Editing a nanobody against Stage V sporulation protein S

The target, Stage V sporulation protein S from Bacillota (possibly one domain of it): MKGADNIVEMKIGSGTKNGEKIRGYAPRCGKSLCELLKQNGEINIKSMGGAATNNAVKAIAHAQNLLEEENLGLIADSFVFKTEHMIREDGAEVDGVLLQIHTKLVA

The starting nanobody, numbered sequentially along the chain like the target: QVQLVESGGALVQPGGSLRLSCAASGFTSDIFWVRWYRQAPGKEREWVAGMVVGASAISYEDSVKGRFTISRDDARNTVYLQMNSLKPEDTAVYYCNVEDEDEYWGQGTQVTVSS

Predicted complex (target, then binder):
Amino acid sequence: MKGADNIVEMKIGSGTKNGEKIRGYAPRCGKSLCELLKQNGEINIKSMGGAATNNAVKAIAHAQNLLEEENLGLIADSFVFKTEHMIREDGAEVDGVLLQIHTKLVA
Amino acid sequence: QVQLVESGGALVQPGGSLRLSCAASGFTSDIFWVRWYRQAPGKEREWVAGMVVGASAISYEDSVKGRFTISRDDARNTVYLQMNSLKPEDTAVYYCNVEDEDEYWGQGTQVTVSS
């Protein structure tokens, strides 16, 4: 049942702010994911759209590298894709793909 | 120059509520941790709650889940810890912590839960 597990979510974005790229966004997300995994054992990562999904995958790779330095690891054991119909504030209709990646800490 | 100033600590009866604030100045970053720690007399400092700003994640230590809520007011660059159903074991000095490449600490605010 959704919600019964209370898995912590991490929403990873496109890595831009006001049209400009955030320096080191994916590696910094990876550092945070590493800490979240050690705190919680498992994390659901959510991303919407191509840039965010790329950042989410890169963040996982960076977190894996960091965990390996401590003789730990992670697995990503599910990818769930959902199409979402959204209406932006300007009234435009857009279709987006929401990706949820379930990650778990491995000892 | 980065400064973190905690406030809101007080003496409260068991079952009561408090809201702690951490006002940050001189800090600019697009993705970073904000954390609350606490230290009870004779004990080591322990992590209580954390928030990743820029990648939207919130995490809590098990003993405070469901009772404490971390939140942020981006416009005021202020982080809050709402503490409900307070217990005597929550008595401690509470510290605000912010980390990107560097780590910053506030001076702490005292919370005392006693009948």
């Amino acid at each position: 049942m959704k919600g019964a597990d209370n898995i912590v979510e991490m929403k990873i974005g496109s890595g831009t702010k006001n049209g400009e790229k955030i320096r080191g966004y994916a590696p910094r997300c990876g550092k945070s994911l590493c800490e979240l995994l050690k705190q919680n054992g498992e994390i659901n990562i959510k991303s919407m759209g191509g840039a965010a999904t790329n950042n989410a995958v890169k963040a996982i790779a960076h977190a894996q590298n960091l965990l390996e330095e401590e003789n730990l690891g992670l697995i990503a054991d599910s990818f769930v894709f959902k199409t979402e119909h959204m209406i932006r504030e300007d009234g435009a209709e857009v279709d987006g793909v929401l990706l949820q990646i379930h990650t778990k800490l491995v000892a | 120059q980065v400064q973190l100033v905690e406030s809101g600590g007080a003496l409260v009866q068991p079952g009561g509520s408090l809201r702690l604030s951490c006002a940050a100045s001189g800090f600019t970053s697009d993705i970073f941790w904000v954390r609350w720690y606490r230290q009870a007399p004779g004990k080591e400092r322990e992590w209580v709650a954390g928030m990743v700003v820029g990648a939207s994640a919130i995490s809590y230590e098990d003993s405070v889940k469901g009772r404490f809520t971390i939140s942020r007011d981006d416009a005021r660059n202020t982080v809050y810890l709402q503490m409900n159903s307070l217990k005597p074991e929550d008595t401690a000095v509470y510290y605000c912590n912010v980390e990107d490449e560097d780590e910053y600490w506030g001076q702490g605010t005292q919370v005392t839960v006693s009948s």

Every structure and every verdict on binding here came from prediction, not measurement.

Design 1. The binder received two edits, Gly54 to Asp in CDR2 and Glu101 to Ala in CDR3. The Gly54 backbone had hydrogen-bonded to target Tyr25, and Glu101 had formed a salt bridge with target Arg23. The predicted interface was far worse than that of the starting design, which remained the incumbent. No reliable pose emerged. Losing the salt bridge or crowding the glycine's site could each have been responsible.

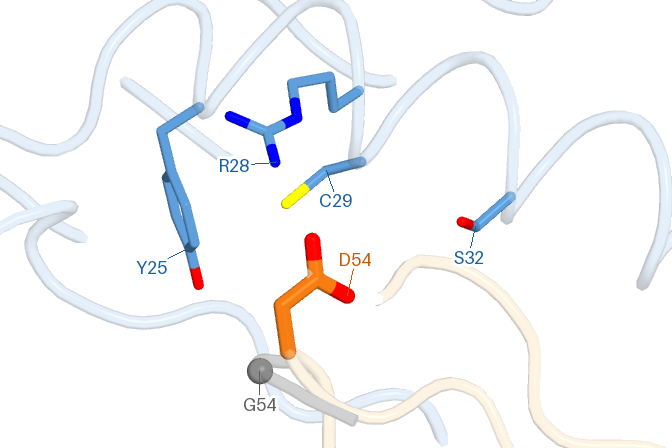
Gly54 to Asp, laid onto the earlier pose near target Tyr25, Arg28, Cys29 and Ser32, with the old side chain gray, the new one orange and target residues blue. Throughout, dashed lines are the polar contacts of just the one model drawn; the description keeps to bonds found in a majority of the models.

Design 2. Gly54 to Asp was paired with Ala55 to Pro, where the alanine had only grazed target Met10, Lys11, Tyr25 and Cys29. Predicted association was favored over the incumbent, and both edits were carried forward. Asp54 hydrogen-bonded to and rested against target Tyr25, and its backbone bonded to target Arg28. Pro55 nestled against target Met10, Ile12 and Cys29, a nonpolar patch where strand meets helix. Its ring may have filled that patch while stiffening the loop, though neither edit was tested alone.

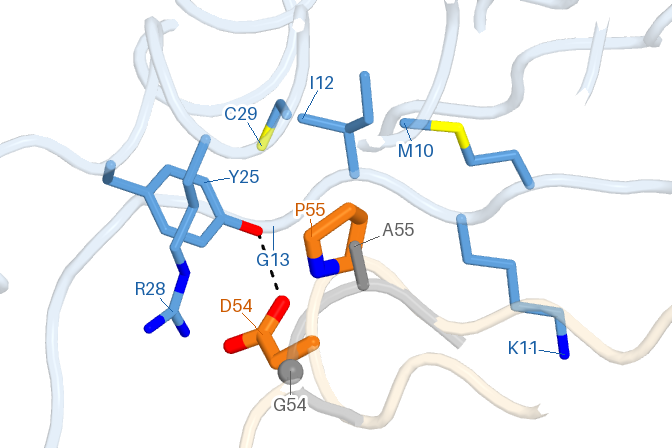
Gly54 to Asp and Ala55 to Pro, with target Met10, Ile12, Tyr25, Arg28 and Cys29.

Design 3. In CDR1, Asp30 to Asn removed the charge from a residue that had formed a salt bridge with Lys17, in a target loop. The predicted outcome for binding was essentially no change, and the incumbent stayed. Asn30 hardly reached the lysine, so the bridge apparently contributed little, as is common for exposed ion pairs.

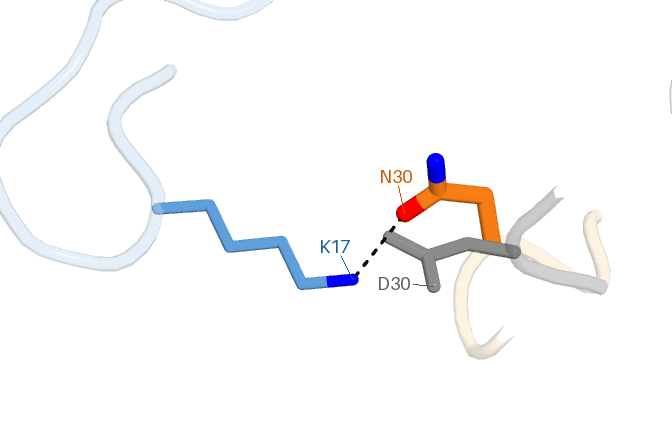
Asp30 to Asn, with target Lys17.

Design 4. The edit was Phe32 to Trp in CDR1, where the phenyl ring had lain against Arg28 on the target helix. The modelled interface was better than the incumbent's, and this design took over. Trp32 touched both Arg28 and Lys31 of the target, and binder Val52 came up against target Ser32. The broader indole probably covered more of those long, basic side chains, which make good partners for aromatic rings.

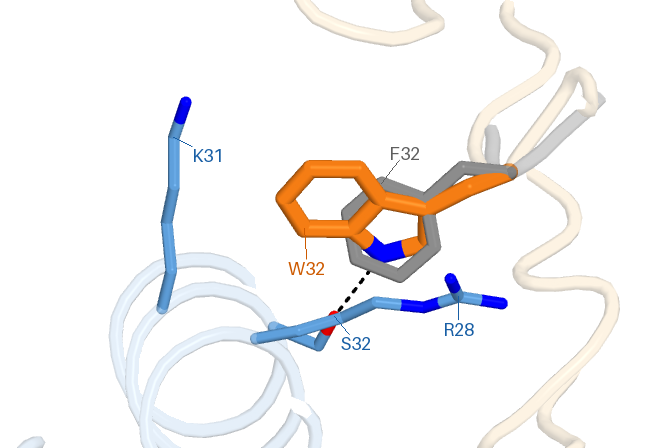
Phe32 to Trp, with target Arg28, Lys31 and Ser32.

Design 5. Asp30 to Glu was combined with Pro55 to Ser. The aspartate had paired with target Lys17, and the proline had sat on target Met10, Ile12 and Cys29. Computed association was strongly disfavored relative to the incumbent, and the edits were dropped. The binder could not be placed with confidence. Since position 30 had tolerated asparagine, suspicion fell more on putting a flexible, polar serine on a nonpolar patch.

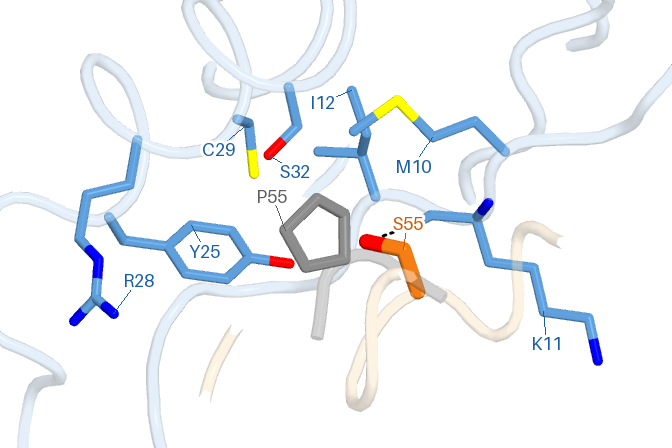
Pro55 to Ser, with target Met10, Ile12, Cys29 and their neighbors.

Design 6. Two CDR2 edits were made, Asp54 to Asn and Ser56 to Asp. Asp54 had contacted target Tyr25 and Arg28, while Ser56 had made a backbone-to-backbone hydrogen bond with Lys11 on the target strand. Predicted binding showed no real change, so the incumbent was retained. Both new residues kept those contacts, although binder Trp32 lost target Lys31 and binder Val52 lost target Ser32. Position 54 seemed to need hydrogen bonding more than charge, unless the two edits offset each other.

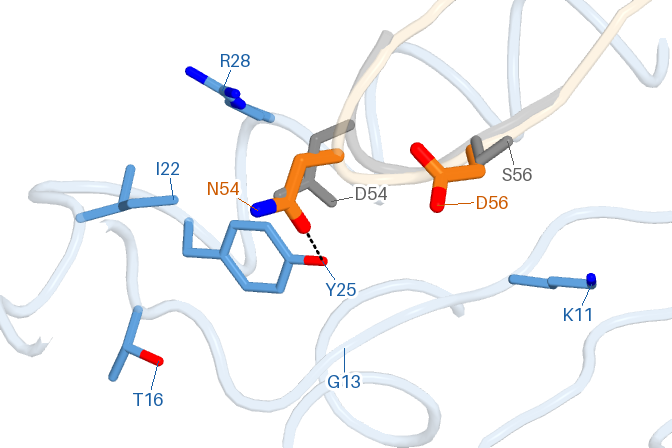
Asp54 to Asn and Ser56 to Asp, with target Lys11, Tyr25, Arg28 and nearby residues.

Design 7. Pro55 to Val changed only the residue lying on target Met10, Ile12 and Cys29. The predicted interface was much worse than the incumbent's, and proline stayed. Val55 touched target Met10, Lys11 and Ile12 and bonded to the Lys11 backbone, but lost Cys29. Binder Asp54 also let go of target Tyr25, and binder Asp30 of target Lys17. Nonpolar character was evidently insufficient, and proline's hold on loop shape probably mattered too.

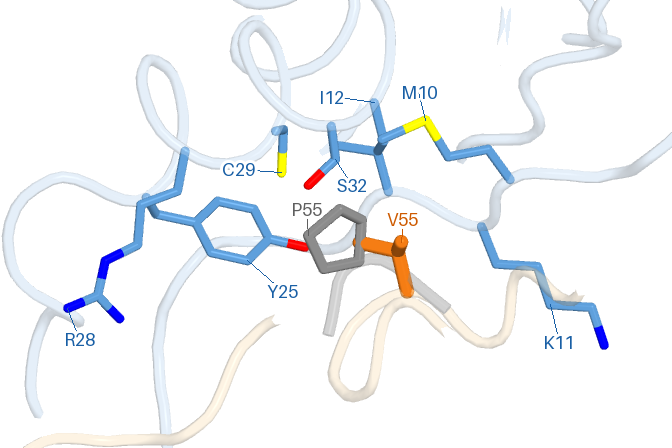
Pro55 to Val, with target Met10, Lys11, Ile12, Tyr25 and Cys29.

Design 8. Val52 to Ile came with Ser56 to Pro, both in CDR2. The valine had touched target Ser32, and the serine had bonded to the backbone of target Lys11. Modelled association was heavily disfavored, leaving the incumbent in place. There was no trustworthy pose to inspect. Proline lacks a backbone NH and restricts the chain, so it may have broken the pairing with the target strand, although isoleucine could have contributed.

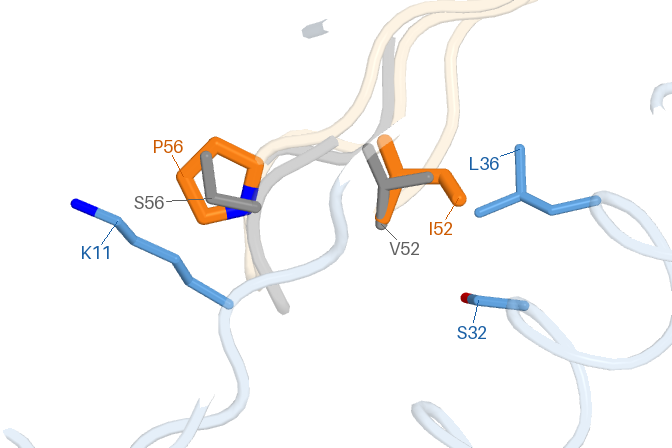
Val52 to Ile and Ser56 to Pro, with target Lys11, Ser32 and Leu36.

Design 9. The edit was Ala57 to Glu, at a CDR2 residue that had rested on target Met10. The predicted outcome for binding was a steep decline, and alanine was kept. No dependable complex was obtained. A long, charged side chain probably fitted badly into the small nonpolar space beside target Met10 and Leu36.

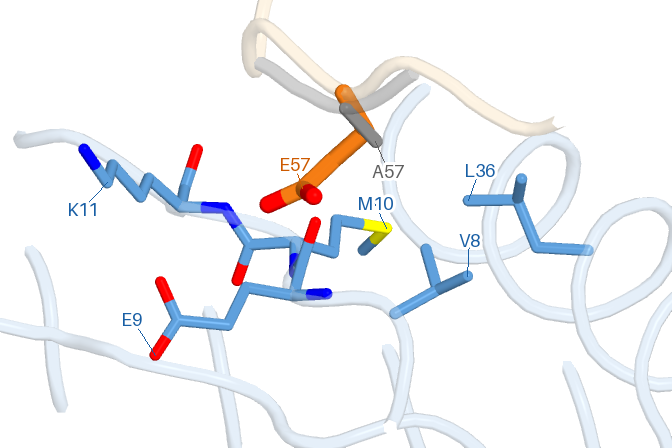
Ala57 to Glu, laid onto the earlier pose near target Val8, Glu9, Met10, Lys11 and Leu36.

Design 10. Arg35 to Lys in CDR1 was joined by Glu99 to Pro in CDR3. These binder residues had formed salt bridges with target Glu35 and Lys31, respectively. The computed interface was far poorer than the incumbent's, and neither edit was kept. Binder Lys35 preserved its bridge, but Pro99 only brushed target Lys31. Binder Trp33 shifted toward that lysine, losing its hydrogen bond to target Ser32 and its contact with target Leu36. Either edit might have unsettled this packing.

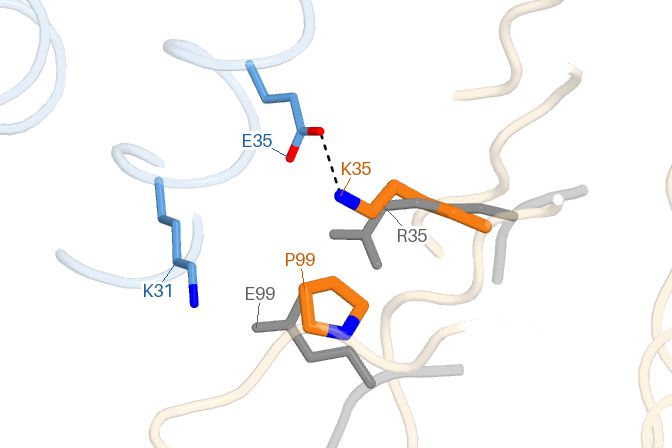
Arg35 to Lys and Glu99 to Pro, with target Lys31 and Glu35.

Design 11. The CDR2 edits were Val52 to Asn and Ser59 to Leu. Val52 had leaned on target Ser32, and Ser59 had hydrogen-bonded to target Asn40. Predicted association was strongly disfavored, so the incumbent stood. Asn52 hydrogen-bonded to target Ser32, while Leu59 touched target Val8, Leu36, Gln39 and Asn40 but gave up the serine's bond. More contact did not help, perhaps because leucine crowded the polar amides or asparagine was costly to bury.

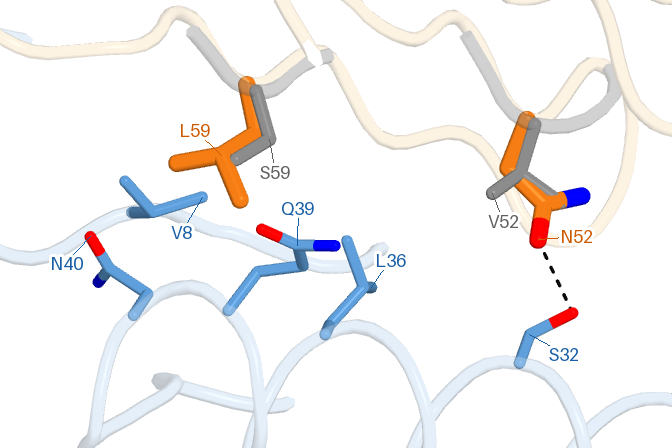
Val52 to Asn and Ser59 to Leu, with target Val8, Ser32, Leu36, Gln39 and Asn40.

Design 12. Pro55 to Ala restored the starting residue at the target's Met10, Ile12 and Cys29 patch, while Ser59 to Phe replaced the partner of target Asn40. The predicted outcome was a large decline in binding, and both edits were discarded. The pose was too uncertain to read. The starting design had docked with Ala55, which cast some suspicion on the bulky phenylalanine, but losing proline could also have hurt.

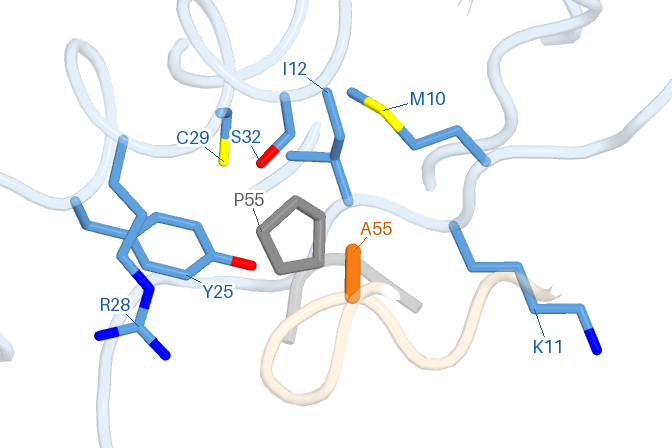
Pro55 to Ala, laid onto the earlier pose near target Met10, Ile12, Tyr25 and Cys29.

Design 13. Arg35 to Tyr replaced the binder's salt-bridge partner for target Glu35. The modelled interface was far worse than the incumbent's, so arginine remained. No convincing pose was found. A neutral, rigid ring presumably could not replace a flexible, positive side chain opposite the carboxylate.

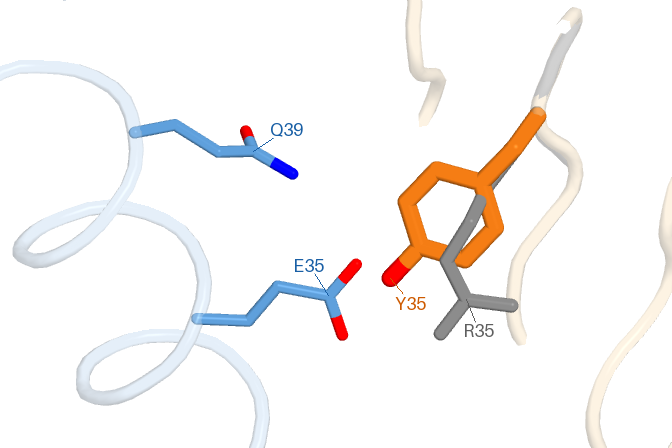
Arg35 to Tyr, laid onto the earlier pose near target Glu35 and Gln39.

Design 14. Ser56 to Asn altered the residue whose backbone had paired with target Lys11. Computed association was disfavored relative to the incumbent, and the edit was dropped. The backbone bond survived, but binder Val52 lost touch with target Ser32. That contact had also vanished in design 6 without a net penalty, so the contacts did not explain the decline.

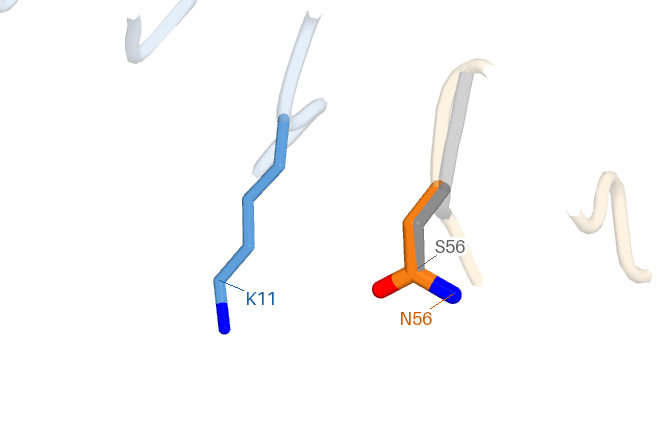
Ser56 to Asn, with target Lys11.

Design 15. Arg35 to Asp was combined with Pro55 to Arg. The old residues had bridged to target Glu35 and covered target Met10, Ile12 and Cys29, respectively. Predicted binding declined sharply, and the incumbent held. The complex could not be modelled reliably. Both edits offered plausible causes, with one setting acid against acid and the other putting a large charged group on a nonpolar patch.

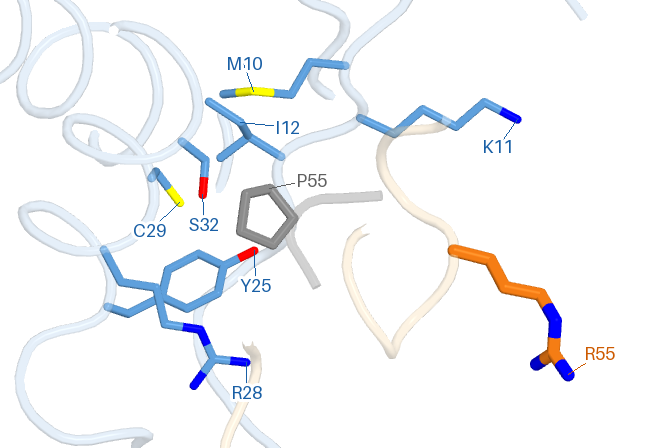
Pro55 to Arg, laid onto the earlier pose near target Met10, Ile12, Tyr25 and Cys29.

Design 16. Val52 to Leu came with Ser56 to Trp, at the positions that had touched target Ser32 and the backbone of target Lys11. The predicted interface was better than the incumbent's, and both edits were adopted. Leu52 still met target Ser32, while Trp56 kept the backbone bond and also lay against Lys11. Binder Trp32 gained target Tyr25 and Cys29, and Pro55 gained Tyr25, although binder Trp32 and Glu99 both left target Lys31. Broader nonpolar packing probably outweighed those losses, but the credit could not be divided between the edits.

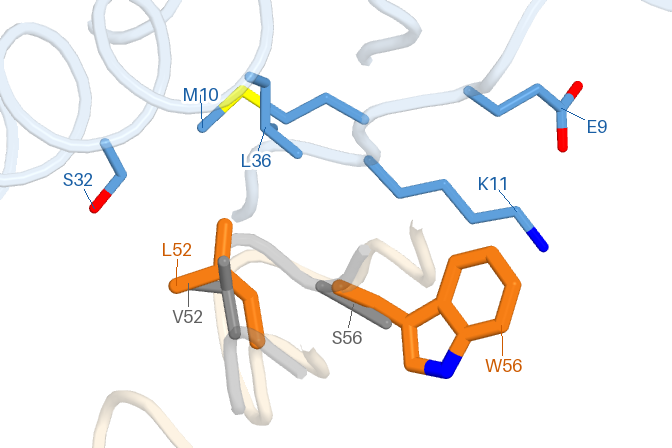
Val52 to Leu and Ser56 to Trp, with target Glu9, Met10, Lys11, Ser32 and Leu36.

Design 17. The edit was Ser59 to His, where the serine now hydrogen-bonded to both Gln39 and Asn40 of the target. Predicted association was strongly disfavored relative to the incumbent, and serine stayed. His59 bonded to target Asn40 and pressed on target Val8, Leu36 and Gln39. Meanwhile, binder Trp32 lost target Tyr25 and Cys29, and binder Ala57 lost target Leu36, though Glu99 regained its bridge to target Lys31. As with leucine and phenylalanine here, extra bulk may have pushed the binder out of position.

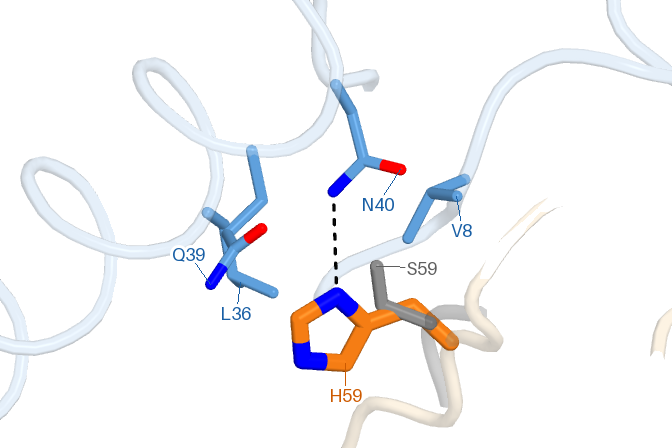
Ser59 to His, with target Val8, Leu36, Gln39 and Asn40.

The best overall was design 16, predicted to bind far better than the start and with a confidently modelled interface. It carried Phe32 to Trp, Val52 to Leu, Gly54 to Asp, Ala55 to Pro and Ser56 to Trp.

Its sequence: QVQLVESGGALVQPGGSLRLSCAASGFTSDIWWVRWYRQAPGKEREWVAGMLVDPWAISYEDSVKGRFTISRDDARNTVYLQMNSLKPEDTAVYYCNVEDEDEYWGQGTQVTVSS

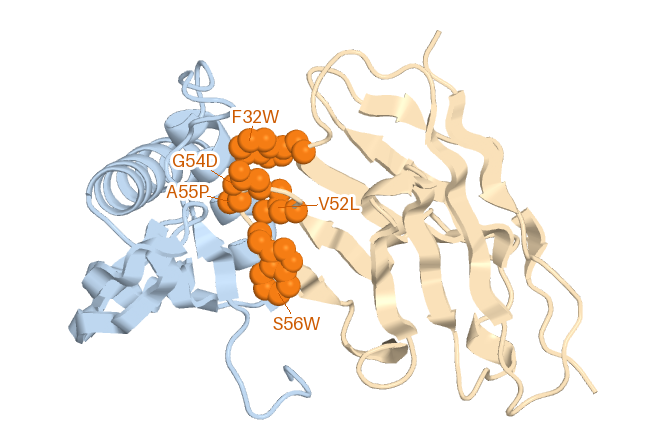
The whole final complex, with the target pale blue, the binder pale orange and side chains that differ from the start as orange spheres.

The predictions favored a binder that covered the target's helix and the neighboring strand together. Along the helix, they favored large aromatics, with binder Trp32 over target Tyr25, Arg28 and Cys29, and the unedited Trp33 over target Ser32, Glu35 and Leu36. Binder Arg35 supplied a positive partner for target Glu35, and position 54 a hydrogen-bonding partner for target Tyr25. Toward the strand, they favored proline at binder position 55 on target Met10, Ile12 and Cys29, and a backbone at 56 able to pair with target Lys11, best with Trp56 alongside Leu52. Small residues suited two other binder sites, with Ala57 against target Met10 and Leu36, and Ser59 bonding to target Gln39 and Asn40.

The charge at binder position 30 appeared dispensable. The edits to avoid, on these predictions, were replacing Pro55 or Arg35, putting proline or asparagine at 56, adding a long charged side chain at 57, and adding bulk at 59, though several of these were tried only alongside another edit.